Researcher: The target is an aminoacyl-tRNA hydrolase, or possibly one domain of it: MKTRMYCVVNQYIAGIHAGIQSAHAMTEVFLDYPQRRNKASNLLWDWADSDKTMIVLNGGYQSNLQDLCSKLSILSGTYPWAFFCEEHDALNGAMTAVAVVLPEYMYNPQYMEVTDLVYRPGQLVGPQIANQYRDELGNVIHNYTQTEKDLITMIKSFRLKGE

The starting binder is a nanobody, numbered sequentially along its chain: QVQLVESVGGLVQPGDSLRLSCAASGPGSQKATIAWFRQVPGKEREFVSHIDPVGNTEYADSVEGRFTISRDSAKRTVYLQMNTLAPEDTAAYYCAATLEVPLDYSNPRVFDSWGQGTLVTVSS

Co-folded model of the target and the binder:
């Protein structure tokens, strides 16, 4: 299964420092999942042994990074993740980056067909993530939780770092 | 597994302040919710306070306004600042950790890692 590491960086981190803070957060992920033991650690080491794809995003403010961590904590044991904070005398100990490895169904979700959408007055009618991710044979690969859908939506709301 | 080491406690007088620390180590320690509990011999462990990985806090009613929990994520250390200490604060203080996100952190059973405990005595 294809995988990516998403590194969501504080907006005040610029230039080469976005890469440095992403590397710090990635280091914290490997410190927390040092060997294959469960779903999360297997996903990390599958990424490390194959794809190594990294996507660096602008996470906005520290409060956005903290909200991202709260969602990832609820999903603990499923997706390997960590964050990095500088020391107190650097950036006042701010959280600078959050890293998570996601499988393809978490960054390339399937969307509901237009005919499957329920119209509701006053609601945004933009694309809705399908409840299930299916393979090309129609087999269910994954059933999303609401927290997973919220995580996908949040990650897709961030722009690439450097835009 | 998260490992926890409390600072040395102390003997203080009523009205004094004391600061405890809980150093966490091991995989996941930065991401753990850390709580303080206290226990008087012959009684059950009492919830004092907790702090989650992103800094959200909760306090028992008996300590709110007097105690402050804080976290230094880079040092993987949680602090309990105890102000305006009274004889009823005399107890063994324990830090505890969990990686779970339960509905209620006041129940000691939701914590799977515990420190050895440290004695705080407030003499009358």
């Amino acid at each position: 299964m294809k995988t990516r590491m998403y590194c969501v960086v504080n907006q005040y981190i610029a230039g080469i420092h976005a890469g440095i803070q992403s590397a710090h957060a990635m280091t914290e992920v490997f410190l927390d999942y040092p060997q294959r033991r469960n779903k999360a650690s297997n996903l990390l080491w599958d990424w490390a042994d194959s794809d190594k794809t990294m996507i660096v995003l602008n996470g906005g403010y520290q409060s956005n990074l903290q909200d991202l961590c709260s969602k990832l904590s609820i999903l603990s044991g499923t997706y390997p993740w960590a964050f990095f904070c500088e020391e107190h005398d650097a950036l006042n100990g701010a959280m600078t980056a959050v890293a998570v490895v996601l499988p393809e169904y978490m960054y390339n979700p399937q969307y509901m067909e237009v005919t499957d959408l329920v119209y509701r007055p006053g609601q945004l009618v933009g694309p809705q993530i399908a409840n299930q991710y299916r393979d090309e044979l129609g087999n269910v690969i994954h059933n999303y939780t609401q927290t997973e859908k919220d995580l996908i939506t949040m990650i897709k709301s961030f722009r690439l770092k450097g835009e | 597994q998260v490992q926890l080491v409390e600072s040395v406690g102390g003997l203080v007088q009523p009205g004094d302040s004391l600061r405890l620390s809980c150093a966490a180590s091991g995989p996941g320690s930065q991401k753990a919710t850390i709580a303080w509990f206290r226990q008087v011999p012959g009684k059950e462990r009492e919830f004092v306070s907790h702090i989650d990985p992103v800094g959200n806090t909760e306090y028992a009613d008996s300590v709110e306004g007097r105690f402050t929990i804080s976290r230094d994520s880079a040092k993987r250390t949680v602090y309990l600042q105890m102000n305006t200490l009274a004889p009823e604060d005399t107890a063994a203080y324990y830090c505890a950790a969990t990686l779970e996100v339960p509905l209620d952190y006041s129940n000691p059973r939701v914590f799977d890692s515990w420190g050895q405990g440290t004695l705080v005595t407030v003499s009358s």

Where does it sit?

Modeller: All structures and binding effects here come from computation, not measurement. The site includes helical target residues such as Glu28, Asp32, Gln66, Ser73 and Ile74, strand residues Trp81 to Phe83, and nearby loops. The binder's CDR1 gathers around target Asp32, its CDR2 meets target Gln66, and its CDR3 reaches target Ser73. The framework also takes part, with binder Arg76 forming a salt bridge to target Glu28.

Researcher: What does p.Pro102Leu/p.Asn107Asp do in the first trial?

Modeller: Predicted affinity rises, and this becomes the template, the design that further mutations build on. Neither CDR3 position had a steady target contact. Now Leu102 grazes target Ile74, while Asp107 still makes no lasting contact. A small hydrophobic gain is plausible, but neither mutation can be credited separately.

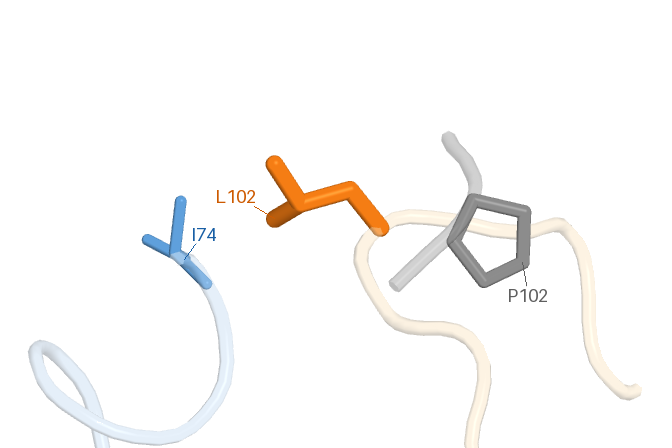
The p.Pro102Leu mutation near target Ile74, with the old side chain gray, the new one orange and target residues blue. Dashes in these pictures mark polar contacts in a single prediction; a bond that most other predictions lack is treated as absent in the text.

Researcher: What about p.Pro27Tyr, in CDR1?

Modeller: It is a poorer predicted binder. Pro27 rests against target Asp32 and Pro34. Tyrosine keeps the Pro34 contact, leaves Asp32, reaches target Tyr33 and hydrogen-bonds to target Asn38, and the pose shifts. The new contacts may not repay that displacement or the loss of proline's rigidity.

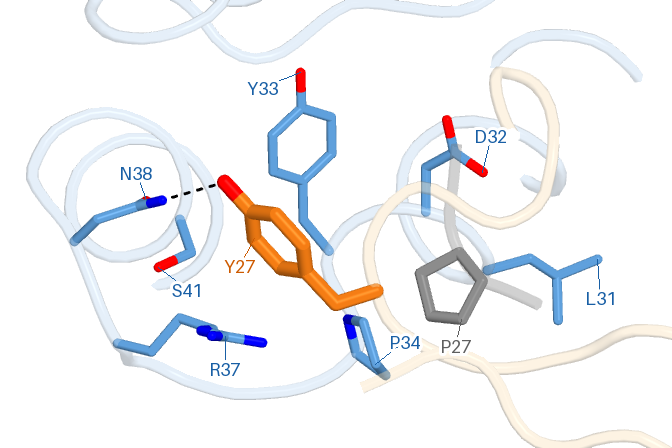
The p.Pro27Tyr mutation with target Asp32, Tyr33, Pro34 and Asn38.

Researcher: And p.Gly28Arg/p.Val54Thr?

Modeller: Predicted affinity falls sharply, and the binder cannot be placed reliably. In the template, the backbone of CDR1 Gly28 hydrogen-bonds to target Asp32, and CDR2 Val54 leans on target Gln66. Arginine adds bulk where there was no side chain, while threonine trades a methyl for a polar hydroxyl. Either could be responsible.

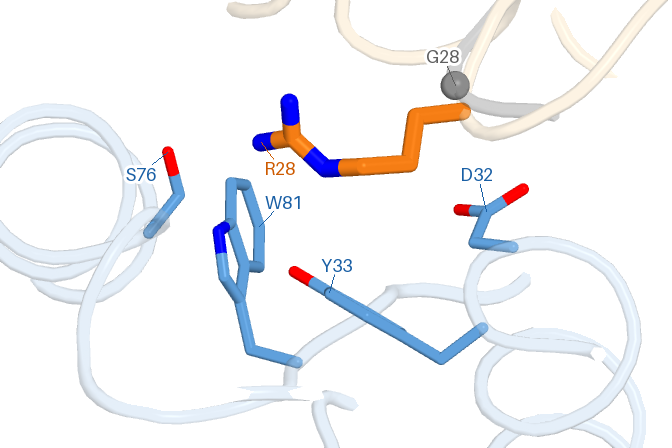
The p.Gly28Arg mutation, overlaid on the template's pose, near target Asp32, Tyr33 and Trp81.

Researcher: How does p.Pro27Ile/p.Gly28Tyr fare?

Modeller: It is predicted to be severely damaging, leaving no dependable pose. Both original residues engage target Asp32. Replacing a rigid proline and a flexible glycine together may reshape that part of CDR1, though this trial cannot separate their effects.

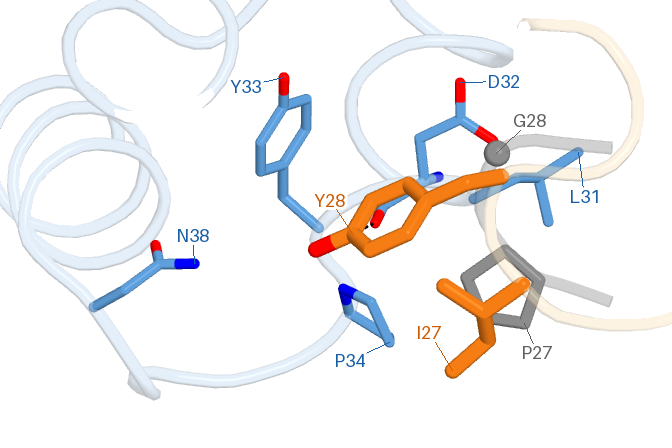
The p.Pro27Ile/p.Gly28Tyr mutations with target Asp32, Tyr33 and Pro34.

Researcher: What happens with p.Gly28Arg/p.Lys31Arg?

Modeller: Predicted affinity decreases steeply, and the binder's position becomes uncertain. CDR1 Lys31 forms a salt bridge with target Asp32, hydrogen-bonds to target Tyr33 and the backbone of target Trp81, and lies against Trp81 and Phe83. Arginine keeps the charge, but its broad, flat tip may fit differently. With Gly28 also changed, that remains a guess.

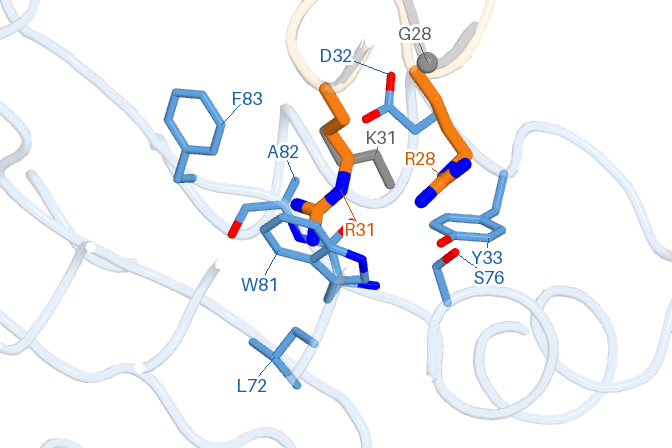
The p.Gly28Arg/p.Lys31Arg mutations, overlaid on the template's pose, with target Asp32, Tyr33, Trp81 and Phe83.

Researcher: And p.Lys31Tyr alone?

Modeller: That is a far poorer predicted binder, with no trustworthy placement. An aromatic ring might seem suited to target Trp81 and Phe83, but tyrosine cannot form the salt bridge to target Asp32. Lysine's slender chain and charged tip probably both matter.

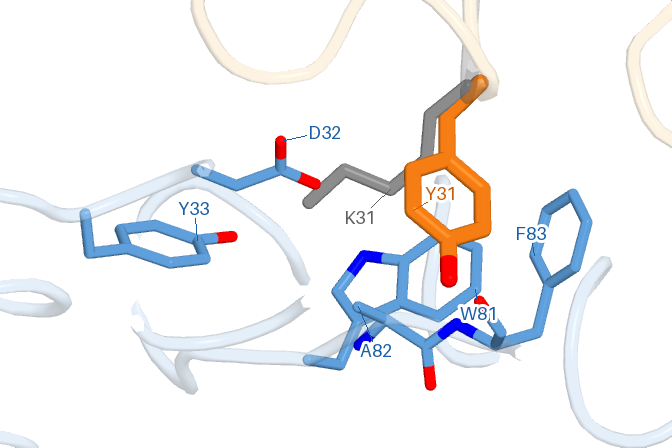
The p.Lys31Tyr mutation, overlaid on the template's pose, with target Asp32, Tyr33, Trp81 and Phe83.

Researcher: What does p.Val54Arg do in CDR2?

Modeller: Predicted affinity falls a long way, and no pose is convincing. Valine offers a compact, nonpolar surface to the helix at target Gln66. A long, charged side chain may be hard to accommodate there.

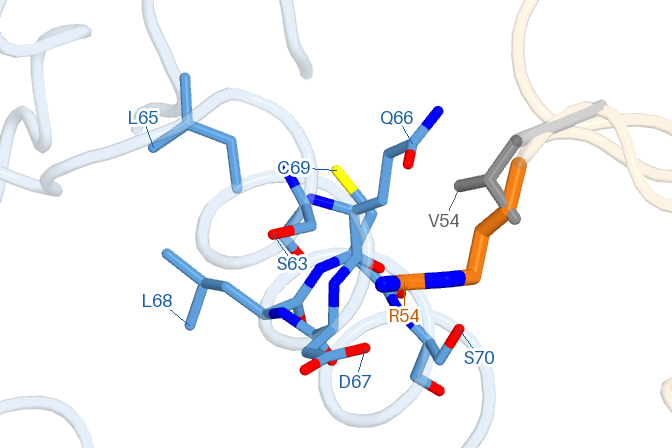
The p.Val54Arg mutation, overlaid on the template's pose, near target Gln66, Cys69 and Ser70.

Researcher: How about p.Val54Pro/p.Val101Ile?

Modeller: The pair is predicted to be highly damaging, and the binding arrangement is unresolved. In the template, Val54 meets target Gln66 and CDR3 Val101 lies against target Ser73 and Ile74. Proline restricts the backbone and removes its amide hydrogen, a more drastic change than isoleucine's extra carbon, but neither is isolated here.

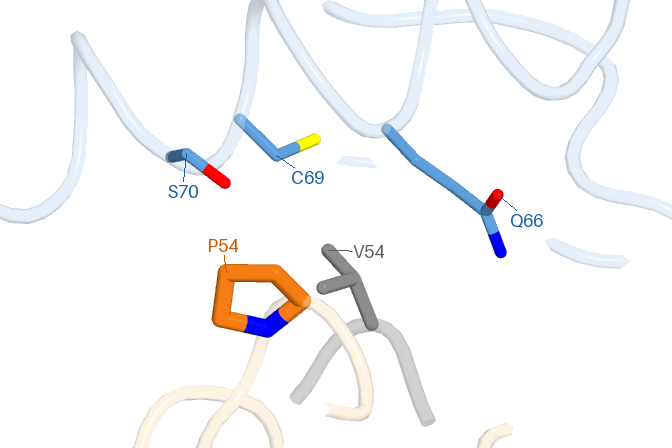
The p.Val54Pro mutation with target Gln66, Cys69 and Ser70.

Researcher: And p.Pro53Leu/p.Val101Ile?

Modeller: This is predicted to be tolerated, with no clear gain, so the template stays. Ile101 keeps valine's contacts with target Ser73 and Ile74. In CDR2, Pro53 only brushes target Phe83, whereas Leu53 settles against target Trp81. Isoleucine appears acceptable at 101, which points toward Pro54 as the problem in the previous trial.

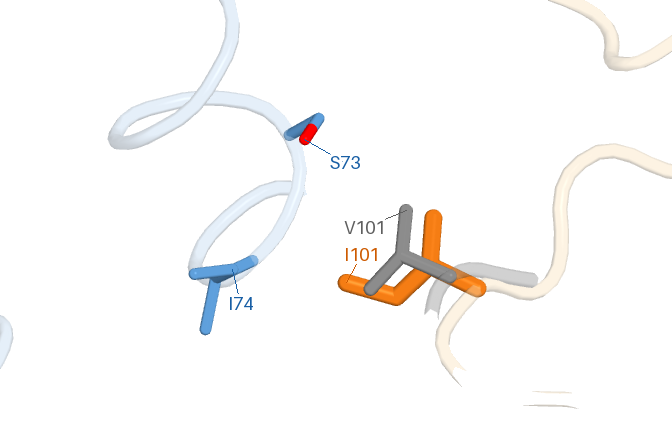
The p.Val101Ile mutation with target Ser73 and Ile74.

Researcher: What comes of p.Pro27Thr/p.Val54Leu?

Modeller: Predicted affinity decreases greatly, with no reliable pose to inspect. Threonine removes the proline ring beside target Asp32 and Pro34. Leucine keeps position 54 hydrophobic next to target Gln66, but is longer and branches farther out. The loss could come from either loop.

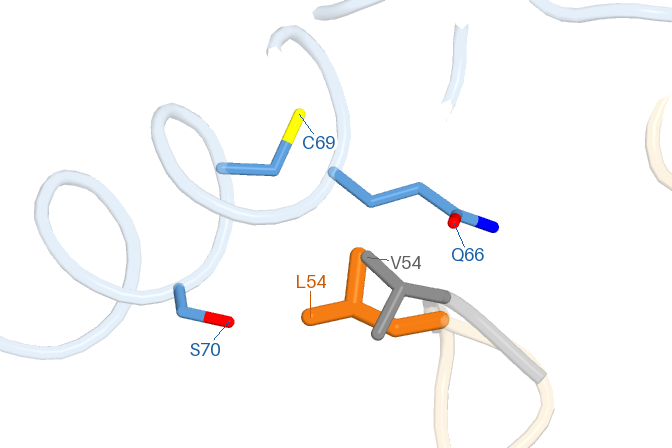
The p.Val54Leu mutation with target Gln66, Cys69 and Ser70.

Researcher: What about p.Gly55Leu?

Modeller: It is a better predicted binder and becomes the template. Gly55 in CDR2 has no steady target contact, while leucine lightly touches target Gln66. It may extend the nonpolar surface beside binder Val54, although so faint a contact is an incomplete explanation.

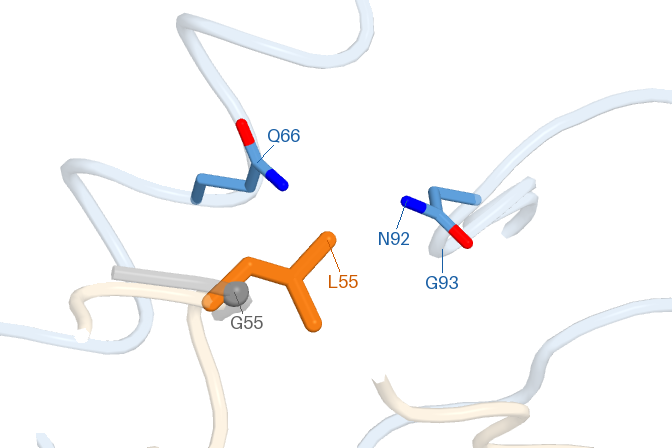
The p.Gly55Leu mutation with target Gln66, Asn92 and Gly93.

Researcher: How does p.Gly28Asp/p.Gln30Phe compare?

Modeller: Predicted affinity falls heavily, and the binder finds no well-defined position. Aspartate puts a negative charge where Gly28 approaches target Asp32, which could be repulsive. CDR1 Gln30 rests on target Phe83, so a phenylalanine there could in principle pair with that ring, but its own effect is unknown.

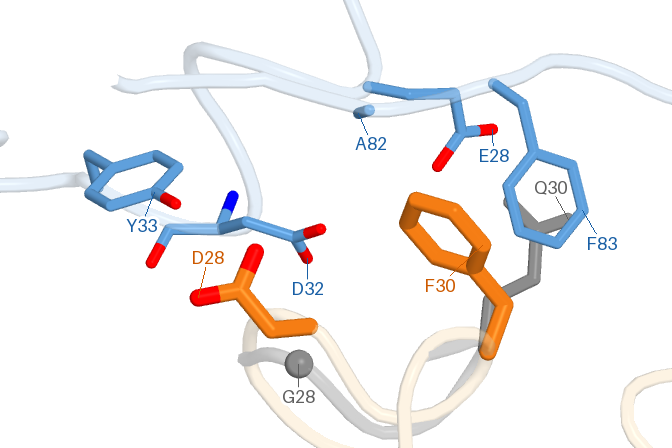
The p.Gly28Asp/p.Gln30Phe mutations, overlaid on the template's pose, with target Glu28, Asp32 and Phe83.

Researcher: And p.Lys31Trp?

Modeller: It is predicted to be very damaging, again without a credible pose. Like tyrosine, tryptophan is bulky and uncharged. Both results suggest that an aromatic surface cannot replace lysine's salt bridge and hydrogen bonds among target Asp32, Tyr33 and Trp81.

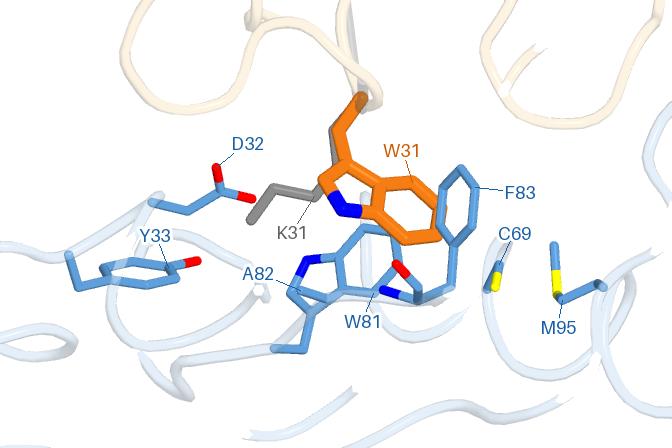
The p.Lys31Trp mutation, overlaid on the template's pose, with target Asp32, Tyr33, Trp81 and Phe83.

Researcher: What does p.Pro53Val do?

Modeller: Predicted affinity increases, and the mutation joins the template. Proline's glancing contact with target Phe83 becomes firmer packing with valine. A short, branched hydrophobic side chain seems to suit that ring, whereas the longer leucine meets target Trp81 instead.

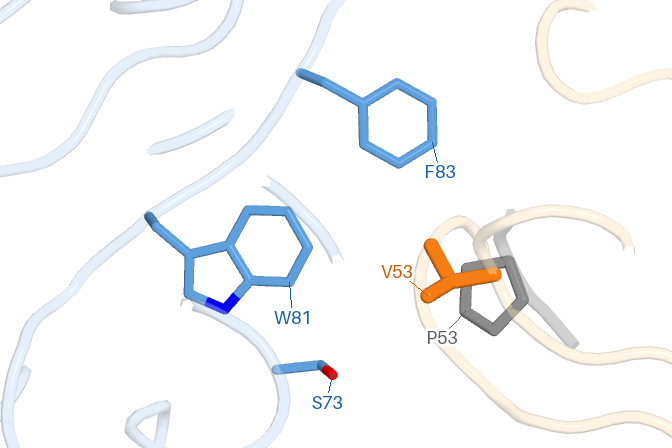
The p.Pro53Val mutation with target Ser73, Trp81 and Phe83.

Researcher: And p.Gly28Asp/p.Val53Ile?

Modeller: The result is a much poorer predicted binder. Asp28 retains the backbone hydrogen bond to target Asp32, but presses its negative charge close to that residue's own. Ile53 leaves target Phe83 for Trp81, the partner leucine also finds. Repulsion is a likely contributor, though the two mutations cannot be disentangled.

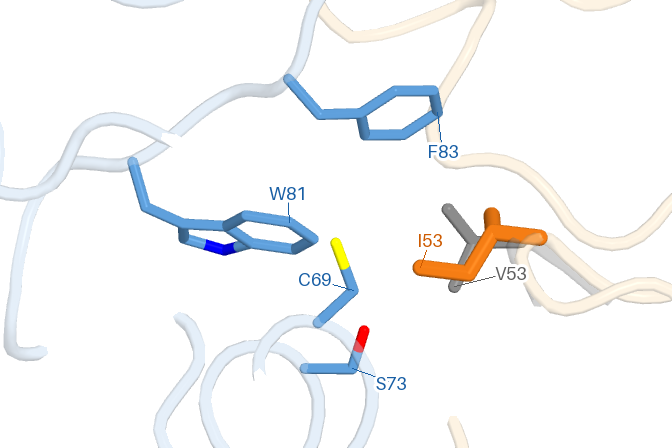
The p.Val53Ile mutation with target Cys69, Ser73, Trp81 and Phe83.

Researcher: What about p.Gly28Arg by itself?

Modeller: Predicted affinity falls markedly. Arginine forms salt bridges with target Glu28 and Asp32 and touches target Leu31, but in a different pose, without glycine's backbone hydrogen bond. Complementary charge is evidently not enough. Every variant replacing Gly28 fares badly, so the loop probably depends on glycine's small size or backbone freedom. This mutation could also account for the losses in both earlier pairs containing it.

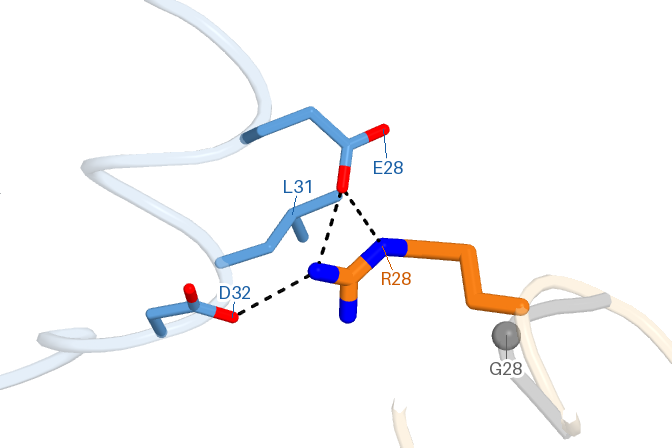
The p.Gly28Arg mutation, with the old binder overlaid on the new pose, beside target Glu28, Leu31 and Asp32.

Researcher: And p.Ser29Ala?

Modeller: Predicted affinity is essentially unchanged, and the template keeps serine. Neither side chain makes a steady target contact at this CDR1 position, so the hydroxyl appears dispensable.

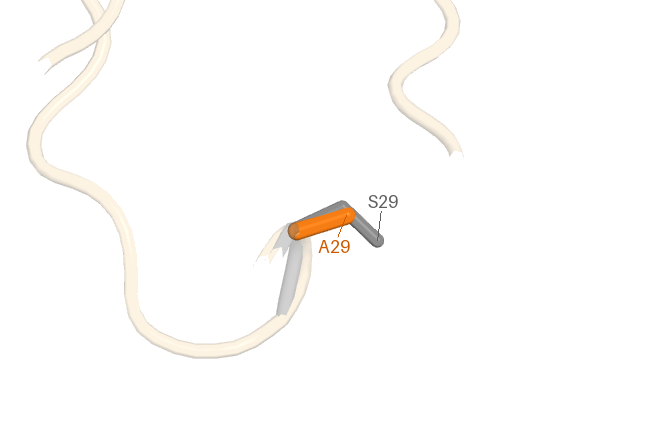
The p.Ser29Ala mutation, with no target residue close enough to be drawn.

Researcher: Which design is best overall?

Modeller: The one carrying p.Pro53Val/p.Gly55Leu/p.Pro102Leu/p.Asn107Asp. It is a far better predicted binder than the start, although confidence in its interface is only moderate.

Its sequence is: QVQLVESVGGLVQPGDSLRLSCAASGPGSQKATIAWFRQVPGKEREFVSHIDVVLNTEYADSVEGRFTISRDSAKRTVYLQMNTLAPEDTAAYYCAATLEVLLDYSDPRVFDSWGQGTLVTVSS

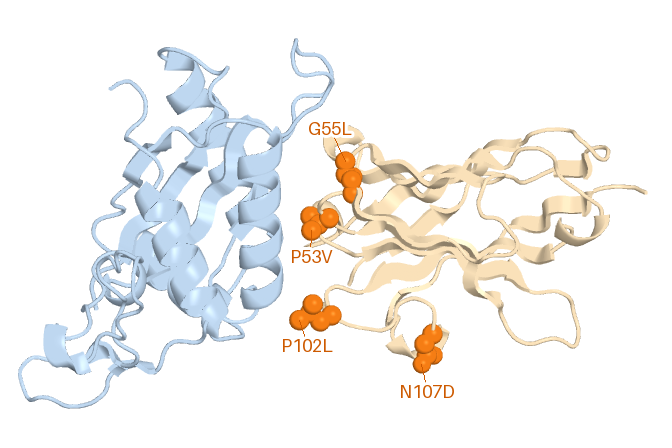
The whole final complex, with the target pale blue, the binder pale orange and side chains that differ from the start as orange spheres.

Researcher: So what does this target want from a binder?

Modeller: The predictions favor keeping CDR1 fitted around target Asp32: rigid Pro27, Gly28 with its backbone hydrogen bond, and Lys31 with its salt bridge and hydrogen bonds. They favor compact hydrophobic side chains in CDR2, with Val53 joining binder Gln30 against target Phe83, and Val54 against target Gln66 and Cys69. In CDR3, valine, or apparently isoleucine, suits position 101 beside target Ser73 and Ile74. The framework supplies the Arg76 salt bridge to target Glu28, along with binder Ser73 against target Phe83 and binder Ala74 against target Cys85 and Glu87, though no trial varies these.

The predicted gains come from positions that had little or no contact: Val53, Leu55, and Leu102 together with Asp107. The predictions argue against bulk or charge at binder position 28, aromatics at 31, tyrosine at 27 and arginine at 54, and against trusting new hydrogen bonds or salt bridges that come with a displaced pose.